# Changing a minibinder against ApaG, side chain by side chain

The surface of ApaG covered by this 94-residue helical minibinder is made of beta strands and their adjoining loops. It mixes hydrophobic side chains and glycines with polar and charged groups.

The target sequence: MEKHDVRVYAFPSYVEGSQSPWQFNYRIEIENHGSLSVQLLRRRWLITDGEGRHIEVEGPGVVGEEPIIAPGQVFSYQSGVPLDTPLGVMEGSYLMQDEEGEEFEAPIAPFTLAVPHIIN

The starting binder: RLSRALREFARFQNLFRRELRRADRNGYDRELIDQAESAFATFAAHFLRGEPSPISLEEIFDRFRRVVEAESEEEFEEYAEEVRELVDEAFAQN

Predicted complex (target, then binder):
């Protein structure tokens, strides 16, 4: 069992009927497969929109929390992002701290945001 | 309005997403599906940023089309690995 093994999964969806801005929701699941409890301290997102613009979002915690995730536990939350285009990509990382005080980054693999029926 | 190139990209993205949902319904390995999605998202980020590629966009799209057309989990795994390596080669040295 690795000391740090945090796995992050994203489940995006489009809010039907939204446009200018296009509203997307995403559910995040954070699984602790490591041997130590970890606390999520900060989030960092890089969002690329359909015109190639970068949007950075950085801040403490998620949804007003700095959750502590014990070995074998999963923390789940939902949030949203408005885009000025009907497609984009999100990626990022969480700054985590284990119960021994060591900080590390848990990567968030890129995932796409798209309106499922773009026509014209 | 989106440019013609961006509209065509968005249509392919939707097709690819539908294929990933089909793979999930068919019970394909979740890790393989996640890897395929991540490869496409990595490519999408570079494409949307307008970054030049040493490999043509046509070739990249053709490789992702193979994933969409996979007829078994074994084909899906093979083609997904190929696109992951292609994207890494095209946009990495990361």

Every structure and binding outcome described here comes from computation, not from measurement. Each variant is built on the reference, the best design so far, and compared with it.

## What does R1->V do?

Predicted affinity is essentially unchanged, so the starting design remains the reference. Binder R1, in the N-terminal loop, hydrogen-bonds to the backbone of target N120. Valine makes no lasting contact, which suggests that this bond contributes little.

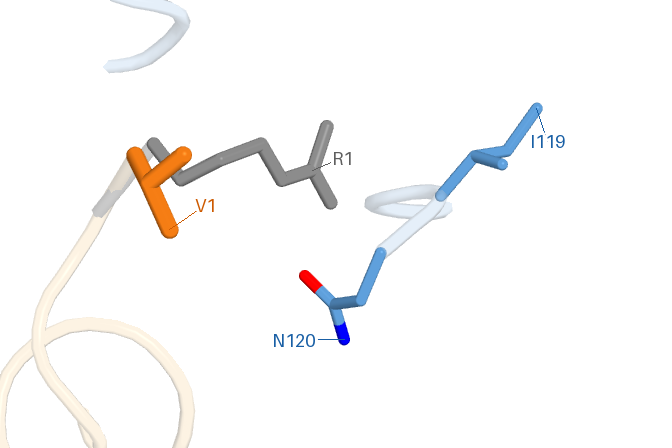
R1->V near target I119 and N120, with the old side chain in gray, the new one in orange and target residues in blue. These views use one predicted model apiece and draw its polar contacts as dashes; the description keeps to bonds found in a majority of the models.

## How does L48->H fare?

This change is predicted to be severely damaging. L48, on the binder's second helix, rests against target G50, L87 and G88. With histidine, the binder cannot be placed reliably. Glycines let a side chain come close to the target backbone, and a polar ring probably fits there less well than leucine.

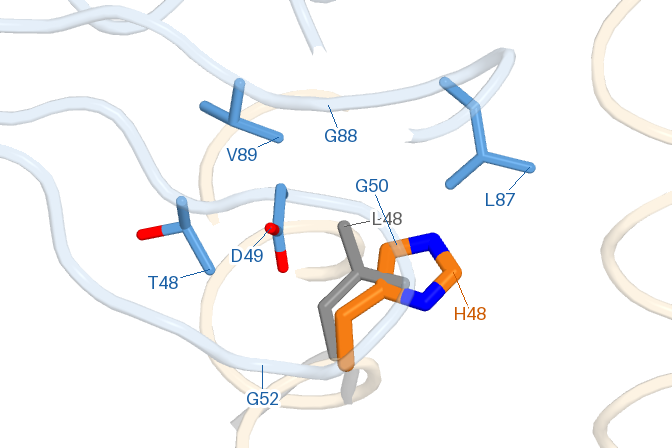
L48->H overlaid on the reference pose, near target G50, L87 and G88.

## What happens with R1->H?

Histidine is predicted to be tolerated, with no gain, and is not kept. Like valine, it gives up the bond to target N120 and finds no steady partner.

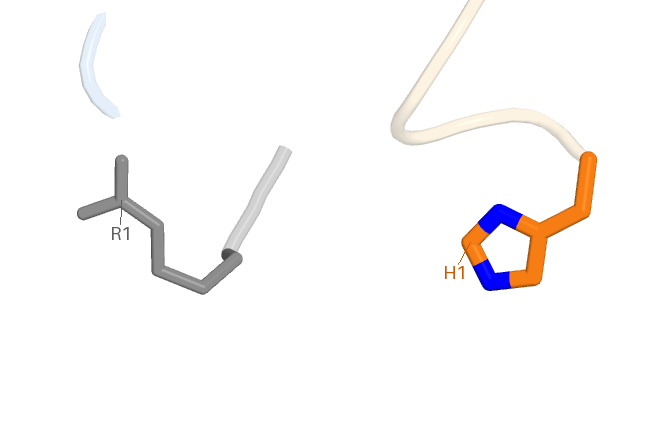
R1->H, with the old binder overlaid on the new pose and no target residue close enough to draw.

## What do A45->N and L48->Y do together?

The pair is computed to be highly unfavorable. In the reference, A45 on the second helix touches target V89, beside the patch under binder L48. Both replacements are larger and more polar and may crowd this area, but the modelled complex is too uncertain to show it, and neither change is tested alone.

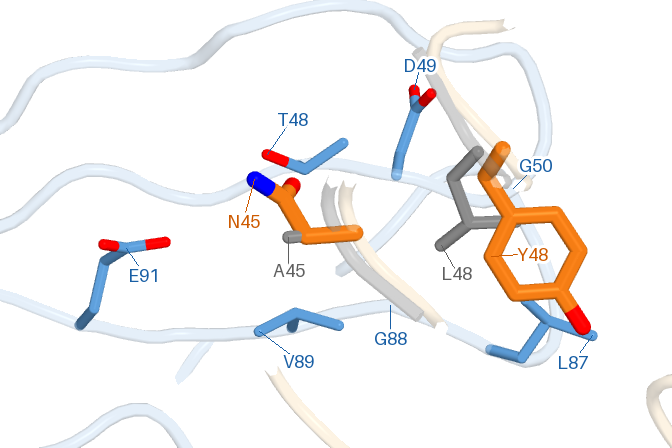
A45->N and L48->Y overlaid on the reference pose, near target G50, L87, G88 and V89.

## How about R1->T with L48->I?

Predicted affinity decreases sharply, and no dependable binding arrangement emerges. Since binder position 1 has accepted other changes, suspicion falls on isoleucine, whose branch near the backbone may spoil the fit against target G50, L87 and G88. The paired changes leave that unproven.

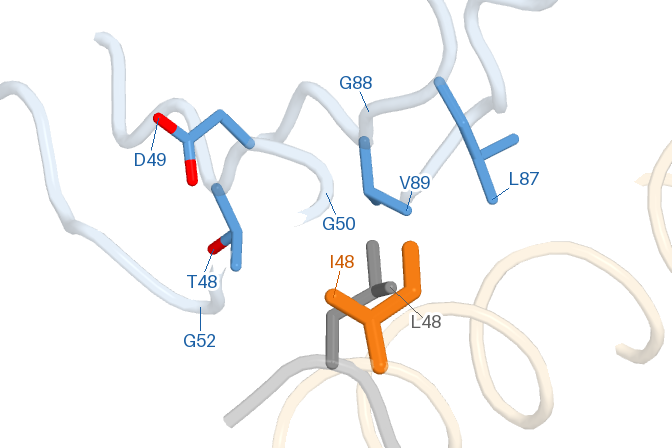
L48->I beside target G50, L87 and G88.

## What follows from L2->E and S38->G?

The variant is predicted to bind more weakly. Binder L2, in the opening loop, lies against target P86, while S38 on the second helix grazes target A109 and P110. The variant's placement is uncertain. Either a lost hydrophobic contact or a helix loosened by glycine could be responsible.

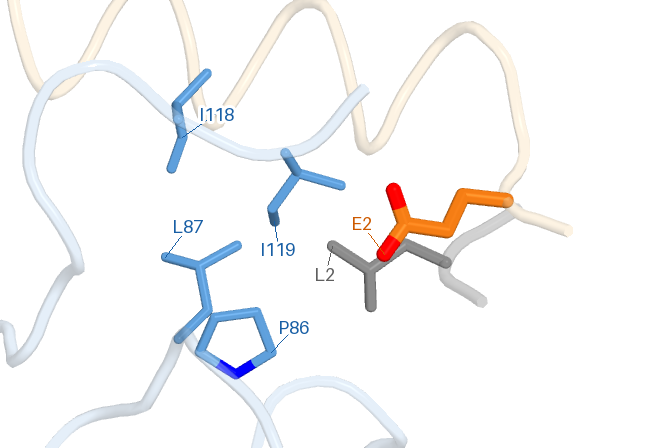
L2->E near target P86, L87, I118 and I119.

## Where do R7->F and R49->W lead?

Together they are predicted to be very damaging. Binder R7, on the first helix, touches target N120, and R49, on the second, touches target H54. Rigid aromatic rings may fit poorly where flexible, charged chains sit, but there is no trustworthy model of the new contacts and no way to divide the blame.

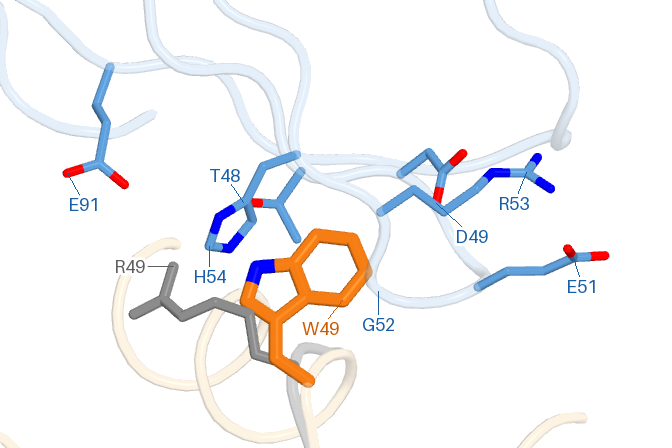
R49->W overlaid on the reference pose, near target T48, G52 and H54.

## What does R49->Q do?

Predicted affinity holds about level, and the starting design is still the reference. Glutamine keeps the contact with target H54 and adds a hydrogen bond to it. Elsewhere, binder E31 gains a salt bridge to target R7, while binder R17 loses its hydrogen bonds to target T112. These shifts may cancel, or each may matter little.

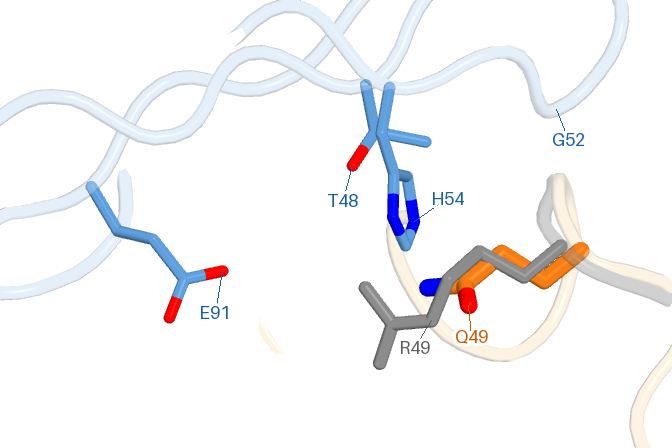
R49->Q with target T48, G52, H54 and E91.

## How does N14->D fare?

The change is computed to be favorable, and this variant becomes the reference. N14, on the binder's first helix, hydrogen-bonds to the backbone of target V115 and leans on P116. Aspartate only brushes target P116 and I119. Binder E31 gains a hydrogen bond to target Y9, and binder R7 leaves target N120. These contacts do not readily explain the improvement.

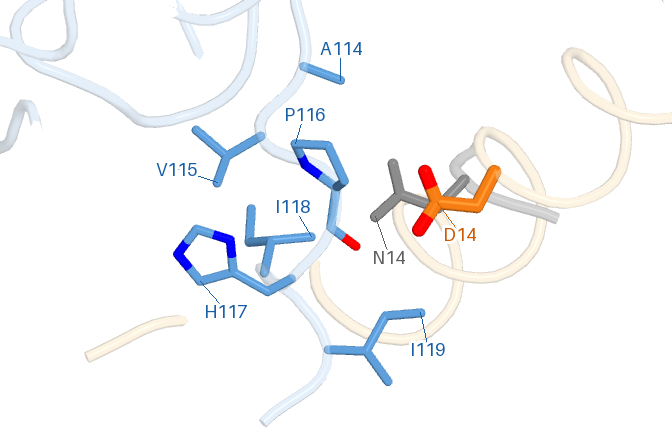
N14->D beside target V115, P116, H117 and I119.

## What happens with R17->V and L48->T?

This variant is predicted to bind far more weakly, and its position on the target is unresolved. Valine cannot reproduce the hydrogen bonds from R17, on the first helix, to target T112. Threonine is shorter and more polar than L48, which here meets target T48, G50 and G88. Losing leucine is a plausible cause, though again it is not isolated.

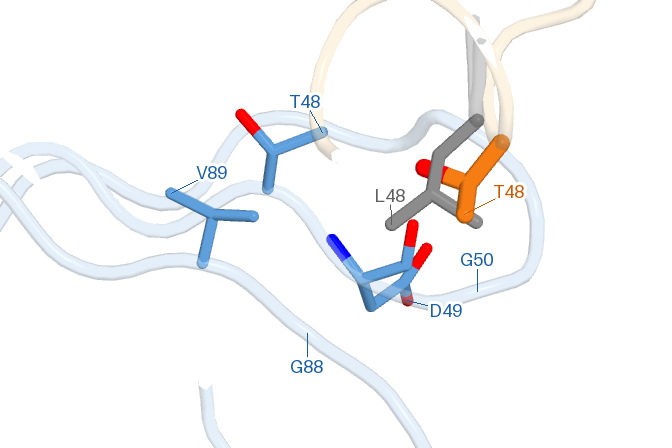
L48->T overlaid on the reference pose, near target T48, G50 and G88.

## How about R49->E?

Predicted affinity decreases. Binder R49 lies against target T48 and H54 in the reference, whereas the glutamate variant has no reliable placement. Since neutral glutamine is tolerated, the trouble may be a negative charge near acidic target residues such as D49, E51 and E91.

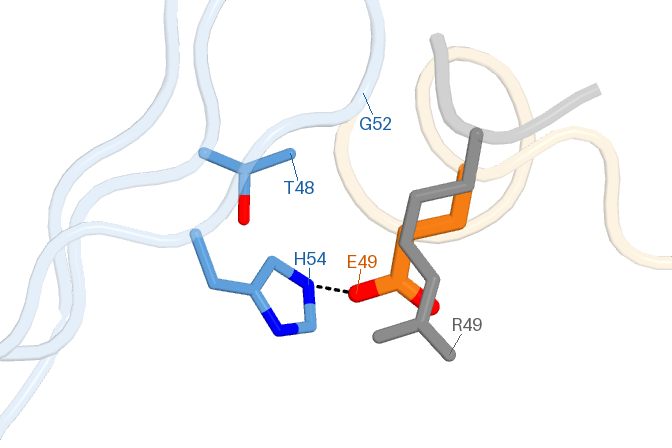
R49->E with target T48, G52 and H54.

## What follows from D34->Q?

Predicted affinity increases greatly, and Q34 joins D14 in the reference. On the second helix, D34 touches target Y9. Glutamine keeps that contact, reaches target A109 and hydrogen-bonds to the backbone of target V8. Binder Q13 also picks up target A114. Glutamine is longer than aspartate and can donate hydrogen bonds, which probably suits this exposed stretch of strand.

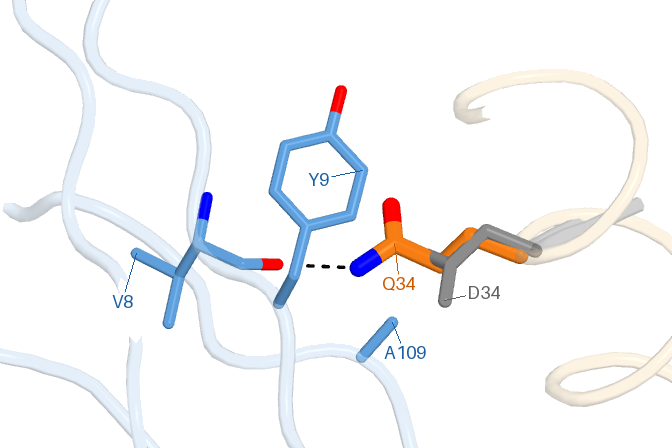
D34->Q with target V8, Y9 and A109.

## What do E31->R and A45->R do together?

The pair is predicted to be advantageous, and both second-helix changes pass into the reference. R45 retains alanine's contact with target V89 and adds a salt bridge to target E91. R31 still touches target R7, but trades a salt bridge for two positive charges close together. The chemistry points toward R45 as the helpful change, although no variant separates the two.

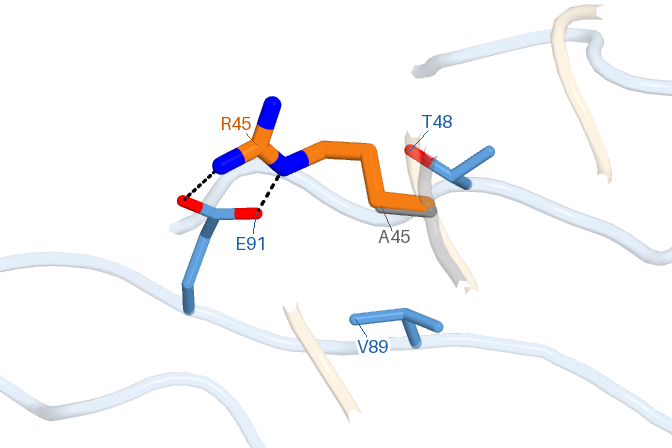
A45->R with target T48, V89 and E91.

## Where does Q13->Y lead?

The change is computed to be roughly neutral and is not kept. Q13, on the first helix, contacts target T112 and A114 and hydrogen-bonds to T112. Tyrosine keeps the packing without the bond. Binder R17 also loses its bonds to T112, and binder L48 its contact with target L87. The ring's broader surface may compensate.

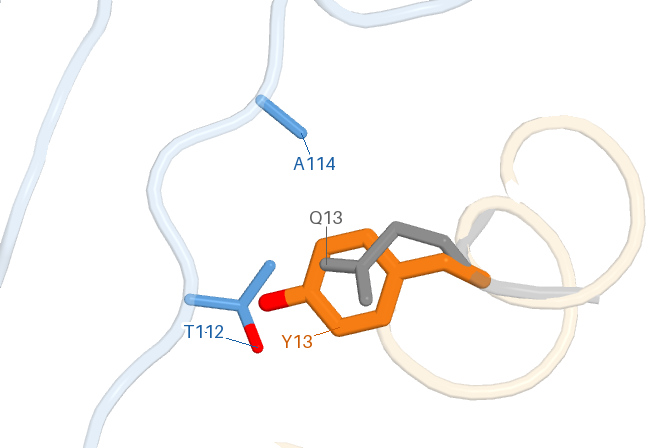
Q13->Y beside target T112 and A114.

## What does R84->E do?

Predicted affinity hardly moves, and the reference stands. Position 84 is on the binder's fourth helix, where neither side chain makes a persistent contact with the target.

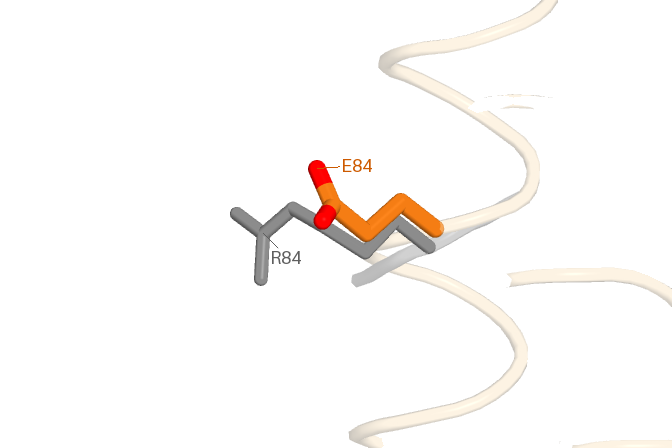
R84->E, with no target residue near enough to draw.

## How does R17->D fare?

Aspartate is predicted to be tolerated, without improving on the reference. Binder R17 hydrogen-bonds to both the backbone and the side chain of target T112, while D17 has no steady partner. Those bonds look useful in the model, yet they appear dispensable.

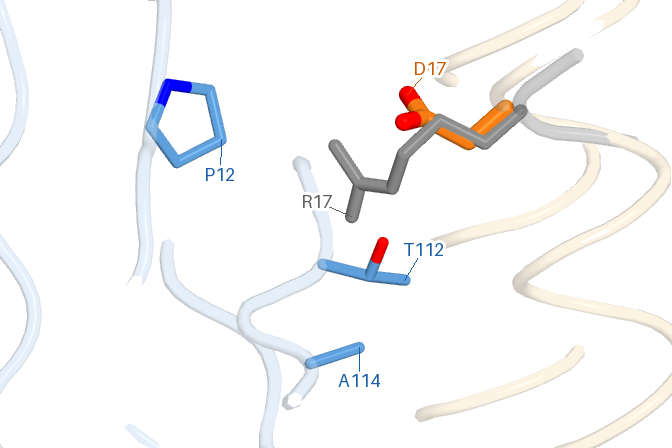
R17->D with target P12, T112 and A114.

## The design with N14->D, E31->R, D34->Q and A45->R

The best design carries these four changes. It is predicted to bind far more tightly than the starting binder, and its interface is modelled with confidence.

Its sequence: RLSRALREFARFQDLFRRELRRADRNGYDRRLIQQAESAFATFARHFLRGEPSPISLEEIFDRFRRVVEAESEEEFEEYAEEVRELVDEAFAQN

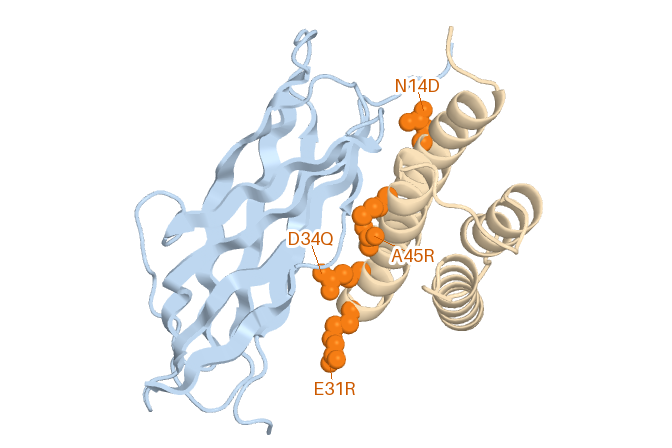
The whole complex, with the target in pale blue, the binder in pale orange and the changed side chains as orange spheres.

## What ApaG wants from a binder

The predictions favor an interface carried mainly by the binder's second helix. Leucine suits position 48, against target G50, L87 and G88. Glutamine at 34, reaching the backbone of target V8, gives the largest gain. Between them, binder A41 sits against target P110 and F111, and arginine at 45 spans target V89 and E91, though its benefit is seen only together with R31. Binder R30 forms salt bridges with target E29 and E31, but like A41 it is never varied.

On the first helix, the predictions prefer aspartate to asparagine at 14, where it hydrogen-bonds to the backbone of target H117 in the best design. Binder positions 1, 13, 17 and 84 accept the single changes tried, and 49 takes arginine or glutamine.

The predictions argue against glutamate at 49 and against the pairs L2->E with S38->G and R7->F with R49->W. Above all, they favor leaving binder L48 alone, since every variant that replaces it is predicted to bind far more weakly.